Designing a minibinder against peptide deformylase

The starting design is a 90-residue helical minibinder that lays its third and fourth helices against peptide deformylase from Candidatus Vidania fulgoroideae. Its structure, like every structure and outcome here, is computed, with no affinity measurements behind it.

Target sequence: MLLFFYLSSMKIFFPDKLLFKKSKKVKNYKKINNILRIMKKEIKNYKEYVAISSVQIGYLKRIFIVKNILNKKYYTFINPKILWKSKIKKYSYEGCISIPNFYNKILRNREILLETYCEKKIYHKFFFKNFFSFCVQHEIDHLNGKLINMV

Starting binder: MTMKELLERLKQGDLSQEEKKEIVKELLKKILKEIGDPEAKEIFDELQDWLQDNVSGPSSSGSSIDIDFEIWFLIFAVPLSYMDQSKKNQ

In silico complex, binder last:
Amino acid sequence: MLLFFYLSSMKIFFPDKLLFKKSKKVKNYKKINNILRIMKKEIKNYKEYVAISSVQIGYLKRIFIVKNILNKKYYTFINPKILWKSKIKKYSYEGCISIPNFYNKILRNREILLETYCEKKIYHKFFFKNFFSFCVQHEIDHLNGKLINMV
Amino acid sequence: MTMKELLERLKQGDLSQEEKKEIVKELLKKILKEIGDPEAKEIFDELQDWLQDNVSGPSSSGSSIDIDFEIWFLIFAVPLSYMDQSKKNQ
Repeated sequence: MLLFFYLSSMKIFFPDKLLFKKSKKVKNYKKINNILRIMKKEIKNYKEYVAISSVQIGYLKRIFIVKNILNKKYYTFINPKILWKSKIKKYSYEGCISIPNFYNKILRNREILLETYCEKKIYHKFFFKNFFSFCVQHEIDHLNGKLINMV
Repeated sequence: MTMKELLERLKQGDLSQEEKKEIVKELLKKILKEIGDPEAKEIFDELQDWLQDNVSGPSSSGSSIDIDFEIWFLIFAVPLSYMDQSKKNQ
């Protein structure tokens, strides 16, 4: 049974209905450790992807993570909300773990102001520009049930 | 070479894909060593603008650079490092 779990992926692929549902806010930060562990496991070995949302592993919670392979850290974004978006937009070429071999050109806000919490429930505001702004918008779209093939 | 010199070389040249990739990697690594320097931040913003104009798309771009996974990870390491710095100021 344990060996079977190593052979199975927890990832959810298009057109699974979960991908189109709006994720719910995290209320109890002590109950999400398993979700975070699974998310880190699933993104660890992907060379092409820097981020994953929890809905992509079947959990409808407002969580995404970003990995930094240089320092081997994962940065957790809980209950993220875009407070402000620039009027200036740029095209972003994006892929998605949940839609293998599919890429799309998406018009994204060049800049965003994000509020979020980390796993320790510490509040932060961040200003993001260009590629990281596009990445955050992509992951929040997942939390809102939106995929890059629907834009 | 300085960050400014590397950026200008990248913008001016008819460089091969490999030469462009190596300059971009070197520039990003220098930027990572200089987190907190306003010049490094300005250079990173200019580099991202250049990359957006020059990245190959699957179907359309005449752009002369394909971003490989090493460059991609370096691009994202910069704002993550700024996040770590910003958390200390909040």

The binder's third helix meets the target around Asn130, Phe131 and Phe134. Its fourth helix covers target Val50, Phe131 and Phe132, then runs across strands carrying Tyr75, His124 and Phe126. All mutations are in the binder, and each candidate is compared with the parent, the best design so far.

Binder Gln52 touches target Asn130, Phe131 and Phe134, while binder Lys87 lies against target His124 and Phe126. Does a candidate with Q52Y and K87N hold on more tightly? Seemingly not; its predicted grip loosens. Tyr52 shifts toward target Lys90 and Tyr91, Asn87 trades its packing for a hydrogen bond to His124, and binder Gln48 loses contacts. Lost packing may be the cost, but neither mutation can be singled out.

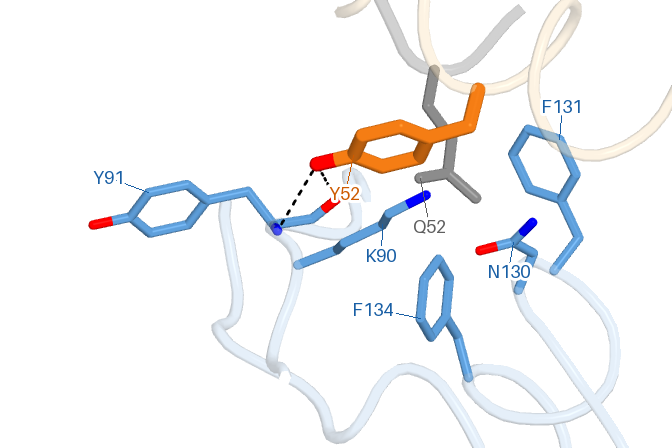
Q52Y beside target Lys90, Asn130, Phe131 and Phe134, with the old side chain gray, the new one orange and target residues blue. Throughout, dashed lines are the polar contacts of just the one model drawn; the discussion ignores those that don't recur across predictions.

Binder Leu32, in the second helix, grazes target Leu70, and binder Phe76 nestles among target Val50, Phe131, Phe132 and Cys135. How should L32K with F76Y be categorised? As strongly affinity-reducing in the prediction, which finds no reliable bound arrangement. A hydroxyl may be unwelcome in that greasy pocket, or the lysine may disturb the binder's fold.

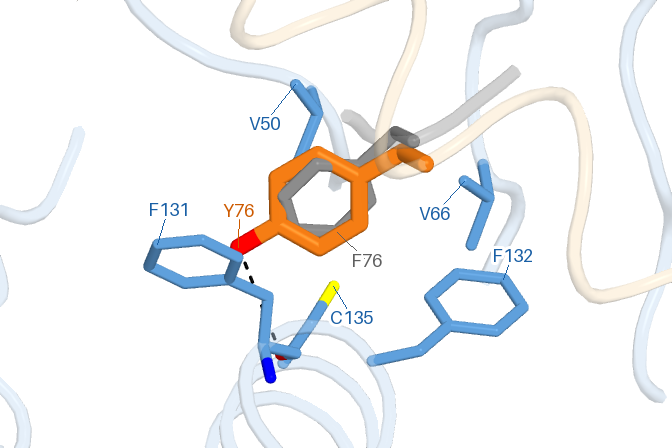
F76Y among target Val50, Phe131, Phe132 and Cys135.

Binder Gln48, in the third helix, rests on target Asn130 and Phe131 and hydrogen-bonds to the latter's backbone. Would Q48D make the binder better? Probably, yes; it is predicted to improve, and becomes the parent. Asp48 hydrogen-bonds to Asn130, while binder Asp45 and Asp49 engage target Lys129. A short acidic side chain plausibly suits this polar, positively charged edge.

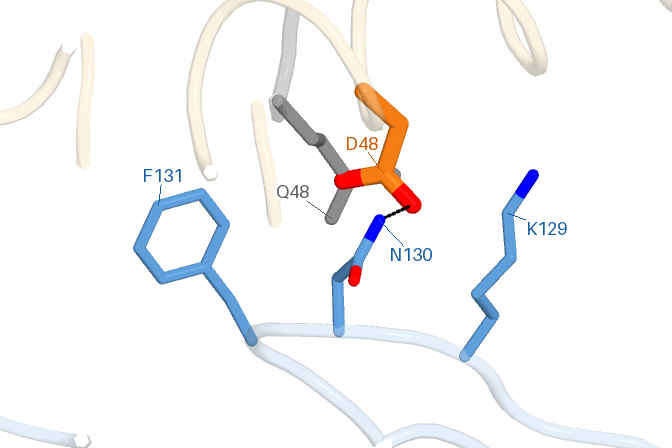
Q48D near target Lys129, Asn130 and Phe131.

Binder Leu80, midway along the fourth helix, fits against target Val66, Asn68, Tyr75 and Phe132, while binder Leu32 only brushes target Leu70. Does combining L32F and L80A tighten the hold? Seemingly not; the modelled grip is far looser. Phe32 settles against Leu70, but Ala80 cannot reach Val66. An underfilled pocket is a likely cause, although the pair leaves that uncertain.

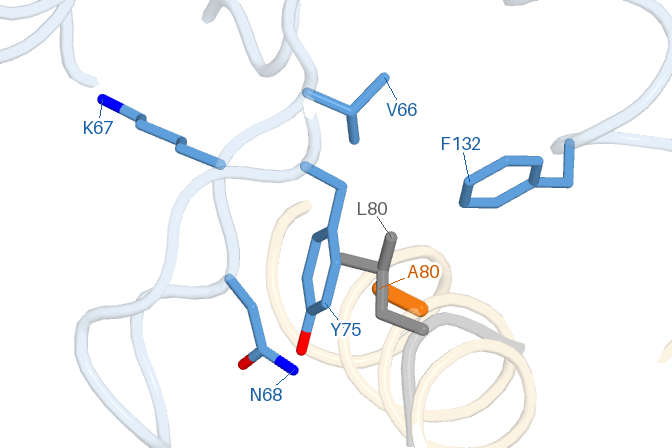
L80A with target Val66, Asn68, Tyr75 and Phe132.

Where does L80S fall, replacing only that leucine between target Val66, Asn68, Tyr75 and Phe132? It is computed to be strongly affinity-reducing. Ser80 gains a backbone hydrogen bond to Tyr75 but loses Val66 and Phe132. This mutation stands alone, so hydrophobic bulk here appears to matter more than an added polar contact.

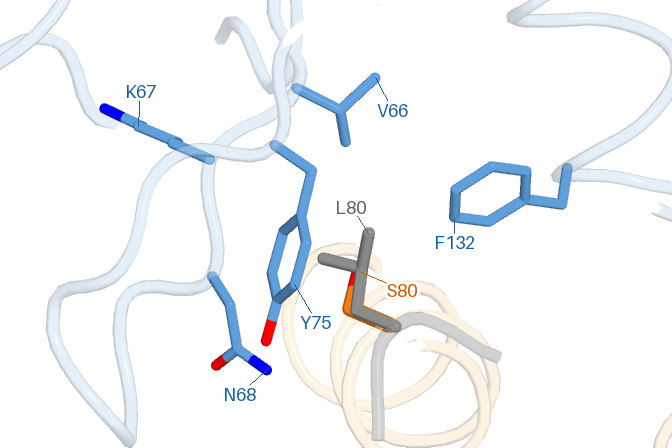
L80S with target Val66, Asn68, Tyr75 and Phe132.

Would F76I improve on the binder phenylalanine that contacts target Val50, Phe131, Phe132 and Cys135? Probably not; predicted binding looks unchanged. Ile76 keeps Val50 and Phe132, and binder Trp72 now reaches Val50 too. The pocket seems to accept a nonpolar side chain without a ring.

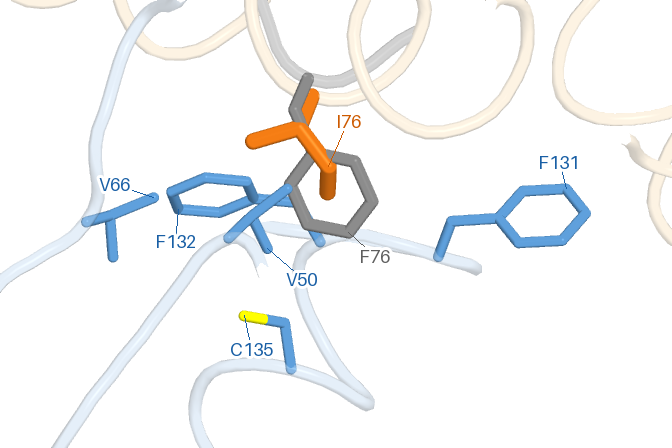
F76I among target Val50, Phe131, Phe132 and Cys135.

Binder Val55, in the loop after the third helix, leans on target Phe131. Does the V55E candidate grip harder? Seemingly not; its computed hold stays similar. Glu55 lies against target Tyr93 instead, and binder Gln52 picks up Phe131, perhaps offsetting the loss.

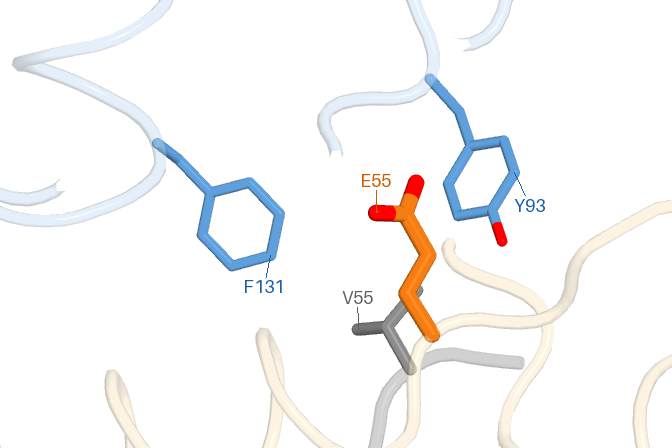
V55E near target Tyr93 and Phe131.

Binder Phe73, early in the fourth helix, covers target Lys47, Val50 and Ile69. What category fits F73Q? Affinity-neutral, by prediction. Gln73 retains only Ile69, suggesting that the ring contributes less than its contacts imply.

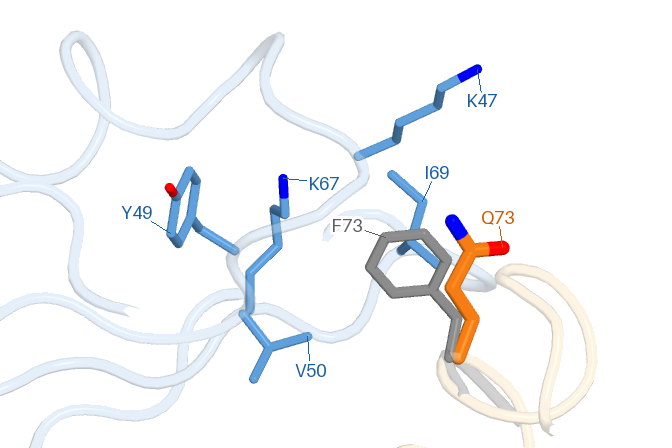
F73Q with target Lys47, Val50 and Ile69.

Binder Pro79 sits in the fourth helix against target Phe132. Would P79F give a better binder? Probably not; it looks much the same in the model. Phe79 touches the same residue, so the extra bulk apparently finds little more to bury.

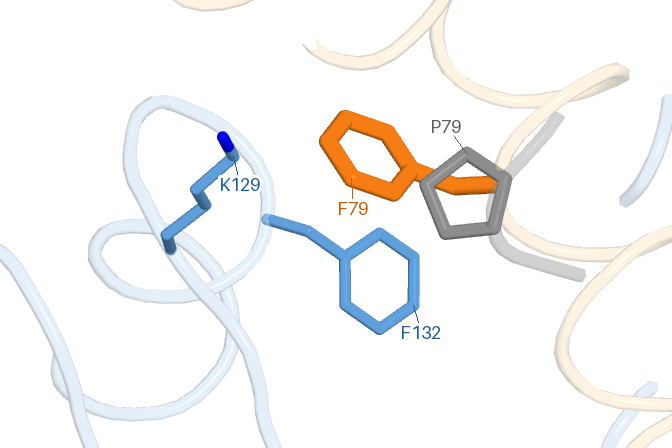
P79F near target Lys129 and Phe132.

In the parent, binder Gln52 touches target Lys90, Asn130 and Phe134 and hydrogen-bonds to the backbone of Tyr91. Does Q52V hold the target more firmly? Seemingly yes; the predicted grip tightens, and this candidate becomes the parent. Val52 gives up the hydrogen bond and nestles against Asn130, Phe131 and Phe134. A compact nonpolar group probably fits these rings better than glutamine or the bulky tyrosine tried earlier.

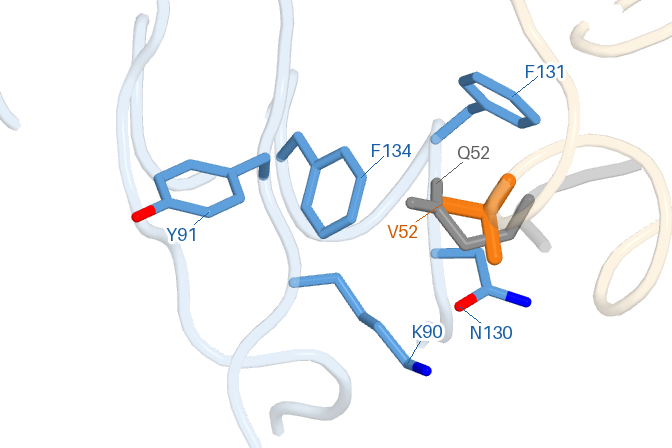
Q52V beside target Asn130, Phe131 and Phe134.

Binder Phe73 now spans target Lys47, Val50, Lys67 and Ile69, and binder Pro79 still meets target Phe132. How do F73Q and P79N rate together? As affinity-enhancing in the prediction, and both pass into the parent. Gln73 hydrogen-bonds to the backbone of Lys47, Asn79 keeps Phe132, and binder Asp45 and Asp49 gain salt bridges to target Lys129 and Arg110 respectively. Removing proline might steady the helix, yet P79F and F73Q were each neutral on the earlier parent, so the credit stays with the pair.

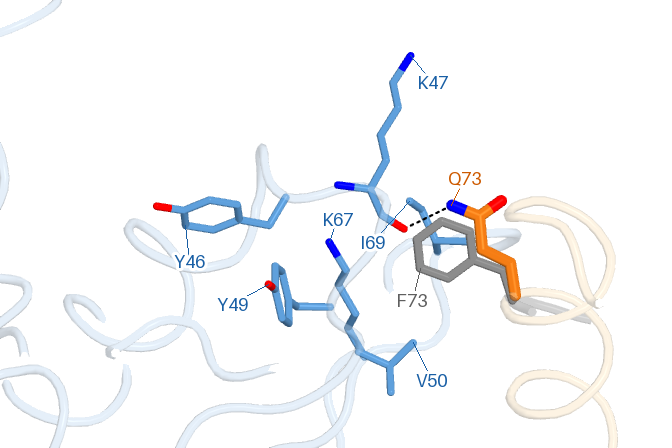
F73Q with target Lys47, Val50, Lys67 and Ile69.

Binder Ser86, late in the fourth helix, skims target Lys125 and Phe126. Would S86Q help? Probably not; expected binding is about level. Gln86 reaches Phe126 and hydrogen-bonds to the backbone of target Phe127, but a bond at this edge may do little more than replace one to water.

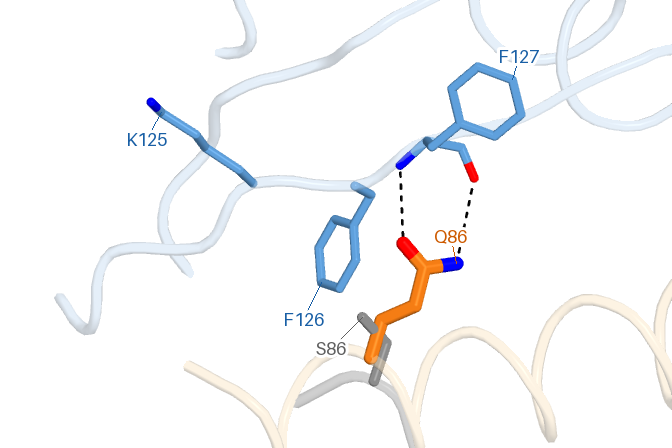
S86Q near target Lys125, Phe126 and Phe127.

Binder Asp45, in the third helix, forms a salt bridge with target Lys129, and binder Ile67, in the loop, touches target Phe131. Do D45Q and I67V strengthen the hold? Seemingly not; the modelled grip stays similar. Gln45 hydrogen-bonds to Lys129, while Val67 has no lasting target contact. Neither original contact appears essential.

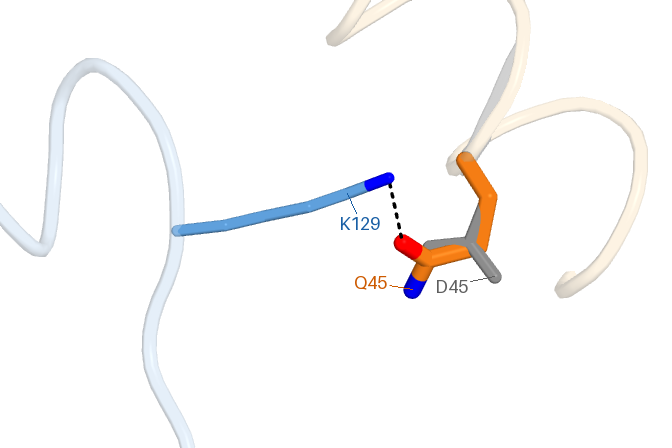
D45Q beside target Lys129.

In this parent, binder Val55 rests on target Tyr93. How is V55E classed here? As affinity-neutral in the calculation. Glu55 touches both Tyr93 and Phe131, and binder Asp53 gains a salt bridge to target Arg110. These additions bring no evident benefit, perhaps because the loop is adaptable.

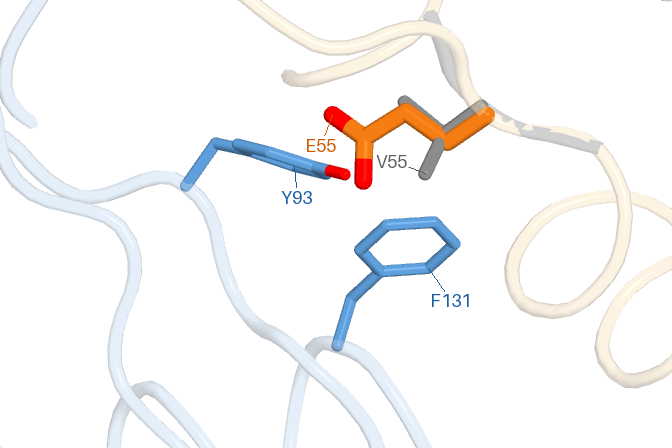
V55E with target Tyr93 and Phe131.

Binder Trp72, early in the fourth helix, lies on target Phe131. Would W72Y be an improvement? Probably not; the prediction hardly moves. Tyr72 keeps Phe131 and adds target Val50, so either aromatic side chain seems adequate.

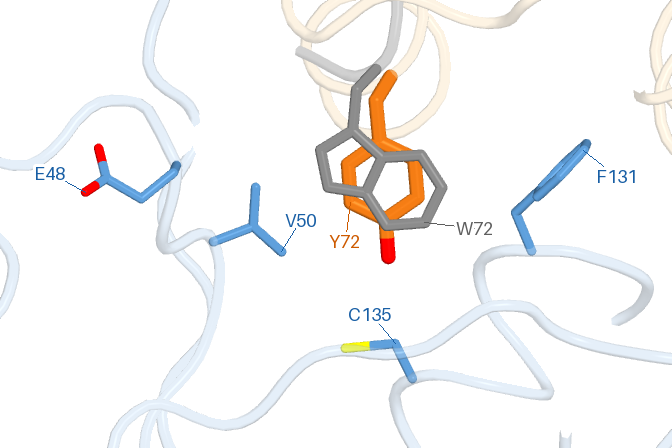
W72Y near target Val50 and Phe131.

Binder Trp72 and Phe76 share target Phe131, with Phe76 also reaching Val50, Phe132 and Cys135. Do W72Y and F76I together bind more tightly? Seemingly not; the predicted hold is comparable. Tyr72 covers Val50 and Phe131, and Ile76 covers Val50 and Phe132, which apparently keeps enough of the patch buried.

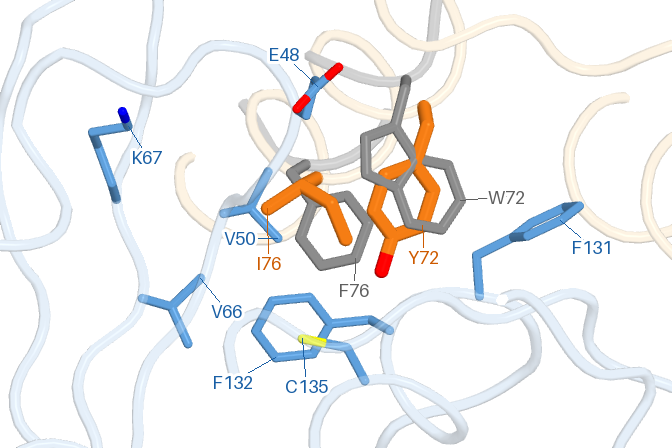
W72Y and F76I among target Val50, Phe131, Phe132 and Cys135.

Binder Gly57, in the loop, has only a glancing contact with target Tyr93. Which category does G57P belong in? Affinity-neutral, as computed. Pro57 sits against Tyr93, but this peripheral contact seems to add little.

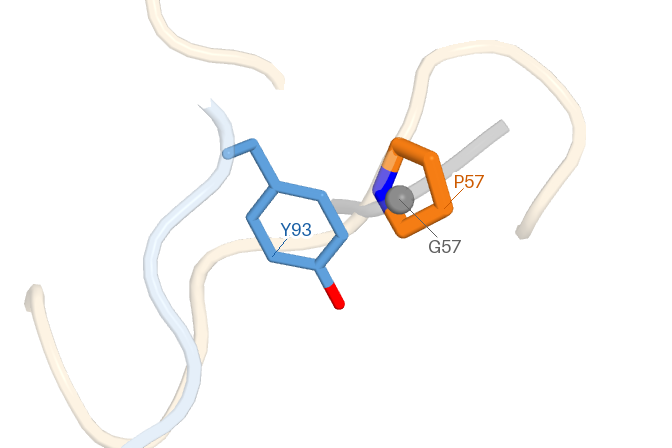
G57P beside target Tyr93.

The best design overall carries Q48D, Q52V, F73Q and P79N. It is predicted to bind far better than the start, with a confidently modelled interface.

Final binder: MTMKELLERLKQGDLSQEEKKEIVKELLKKILKEIGDPEAKEIFDELDDWLVDNVSGPSSSGSSIDIDFEIWQLIFAVNLSYMDQSKKNQ

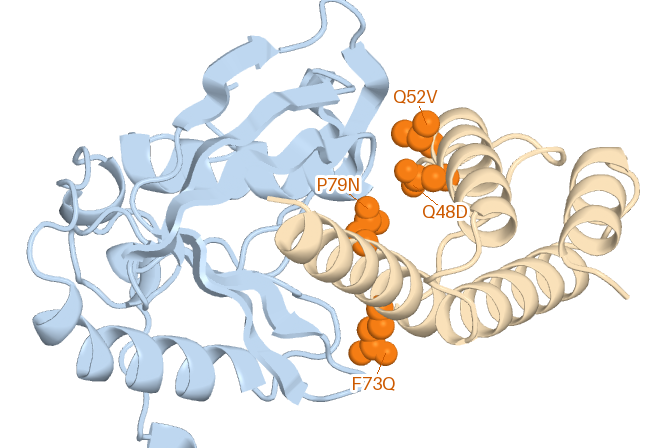
The final complex, with the target pale blue, the binder pale orange and side chains that differ from the start as orange spheres.

What does this target want from a binder? The predictions favor a hydrophobic center, most clearly leucine at binder position 80, against target Val66, Tyr75 and Phe132. Phenylalanine or isoleucine serves at binder position 76 and tryptophan or tyrosine at 72, together covering target Val50, Phe131 and Phe132. A compact valine at binder position 52 suits target Phe131 and Phe134.

Around that center, they favor aspartate at binder position 48 to hydrogen-bond with target Asn130, with neighboring acidic residues facing target Lys129 and Arg110, and the pairing of binder Gln73 with Asn79. The mutations tried in the binder's loop and at position 86 make little predicted difference. The main thing to avoid is a small side chain at binder position 80. Tyrosine at 52 or 76, asparagine at 87, and lysine or phenylalanine at 32 also warrant caution, though each appears only alongside another mutation.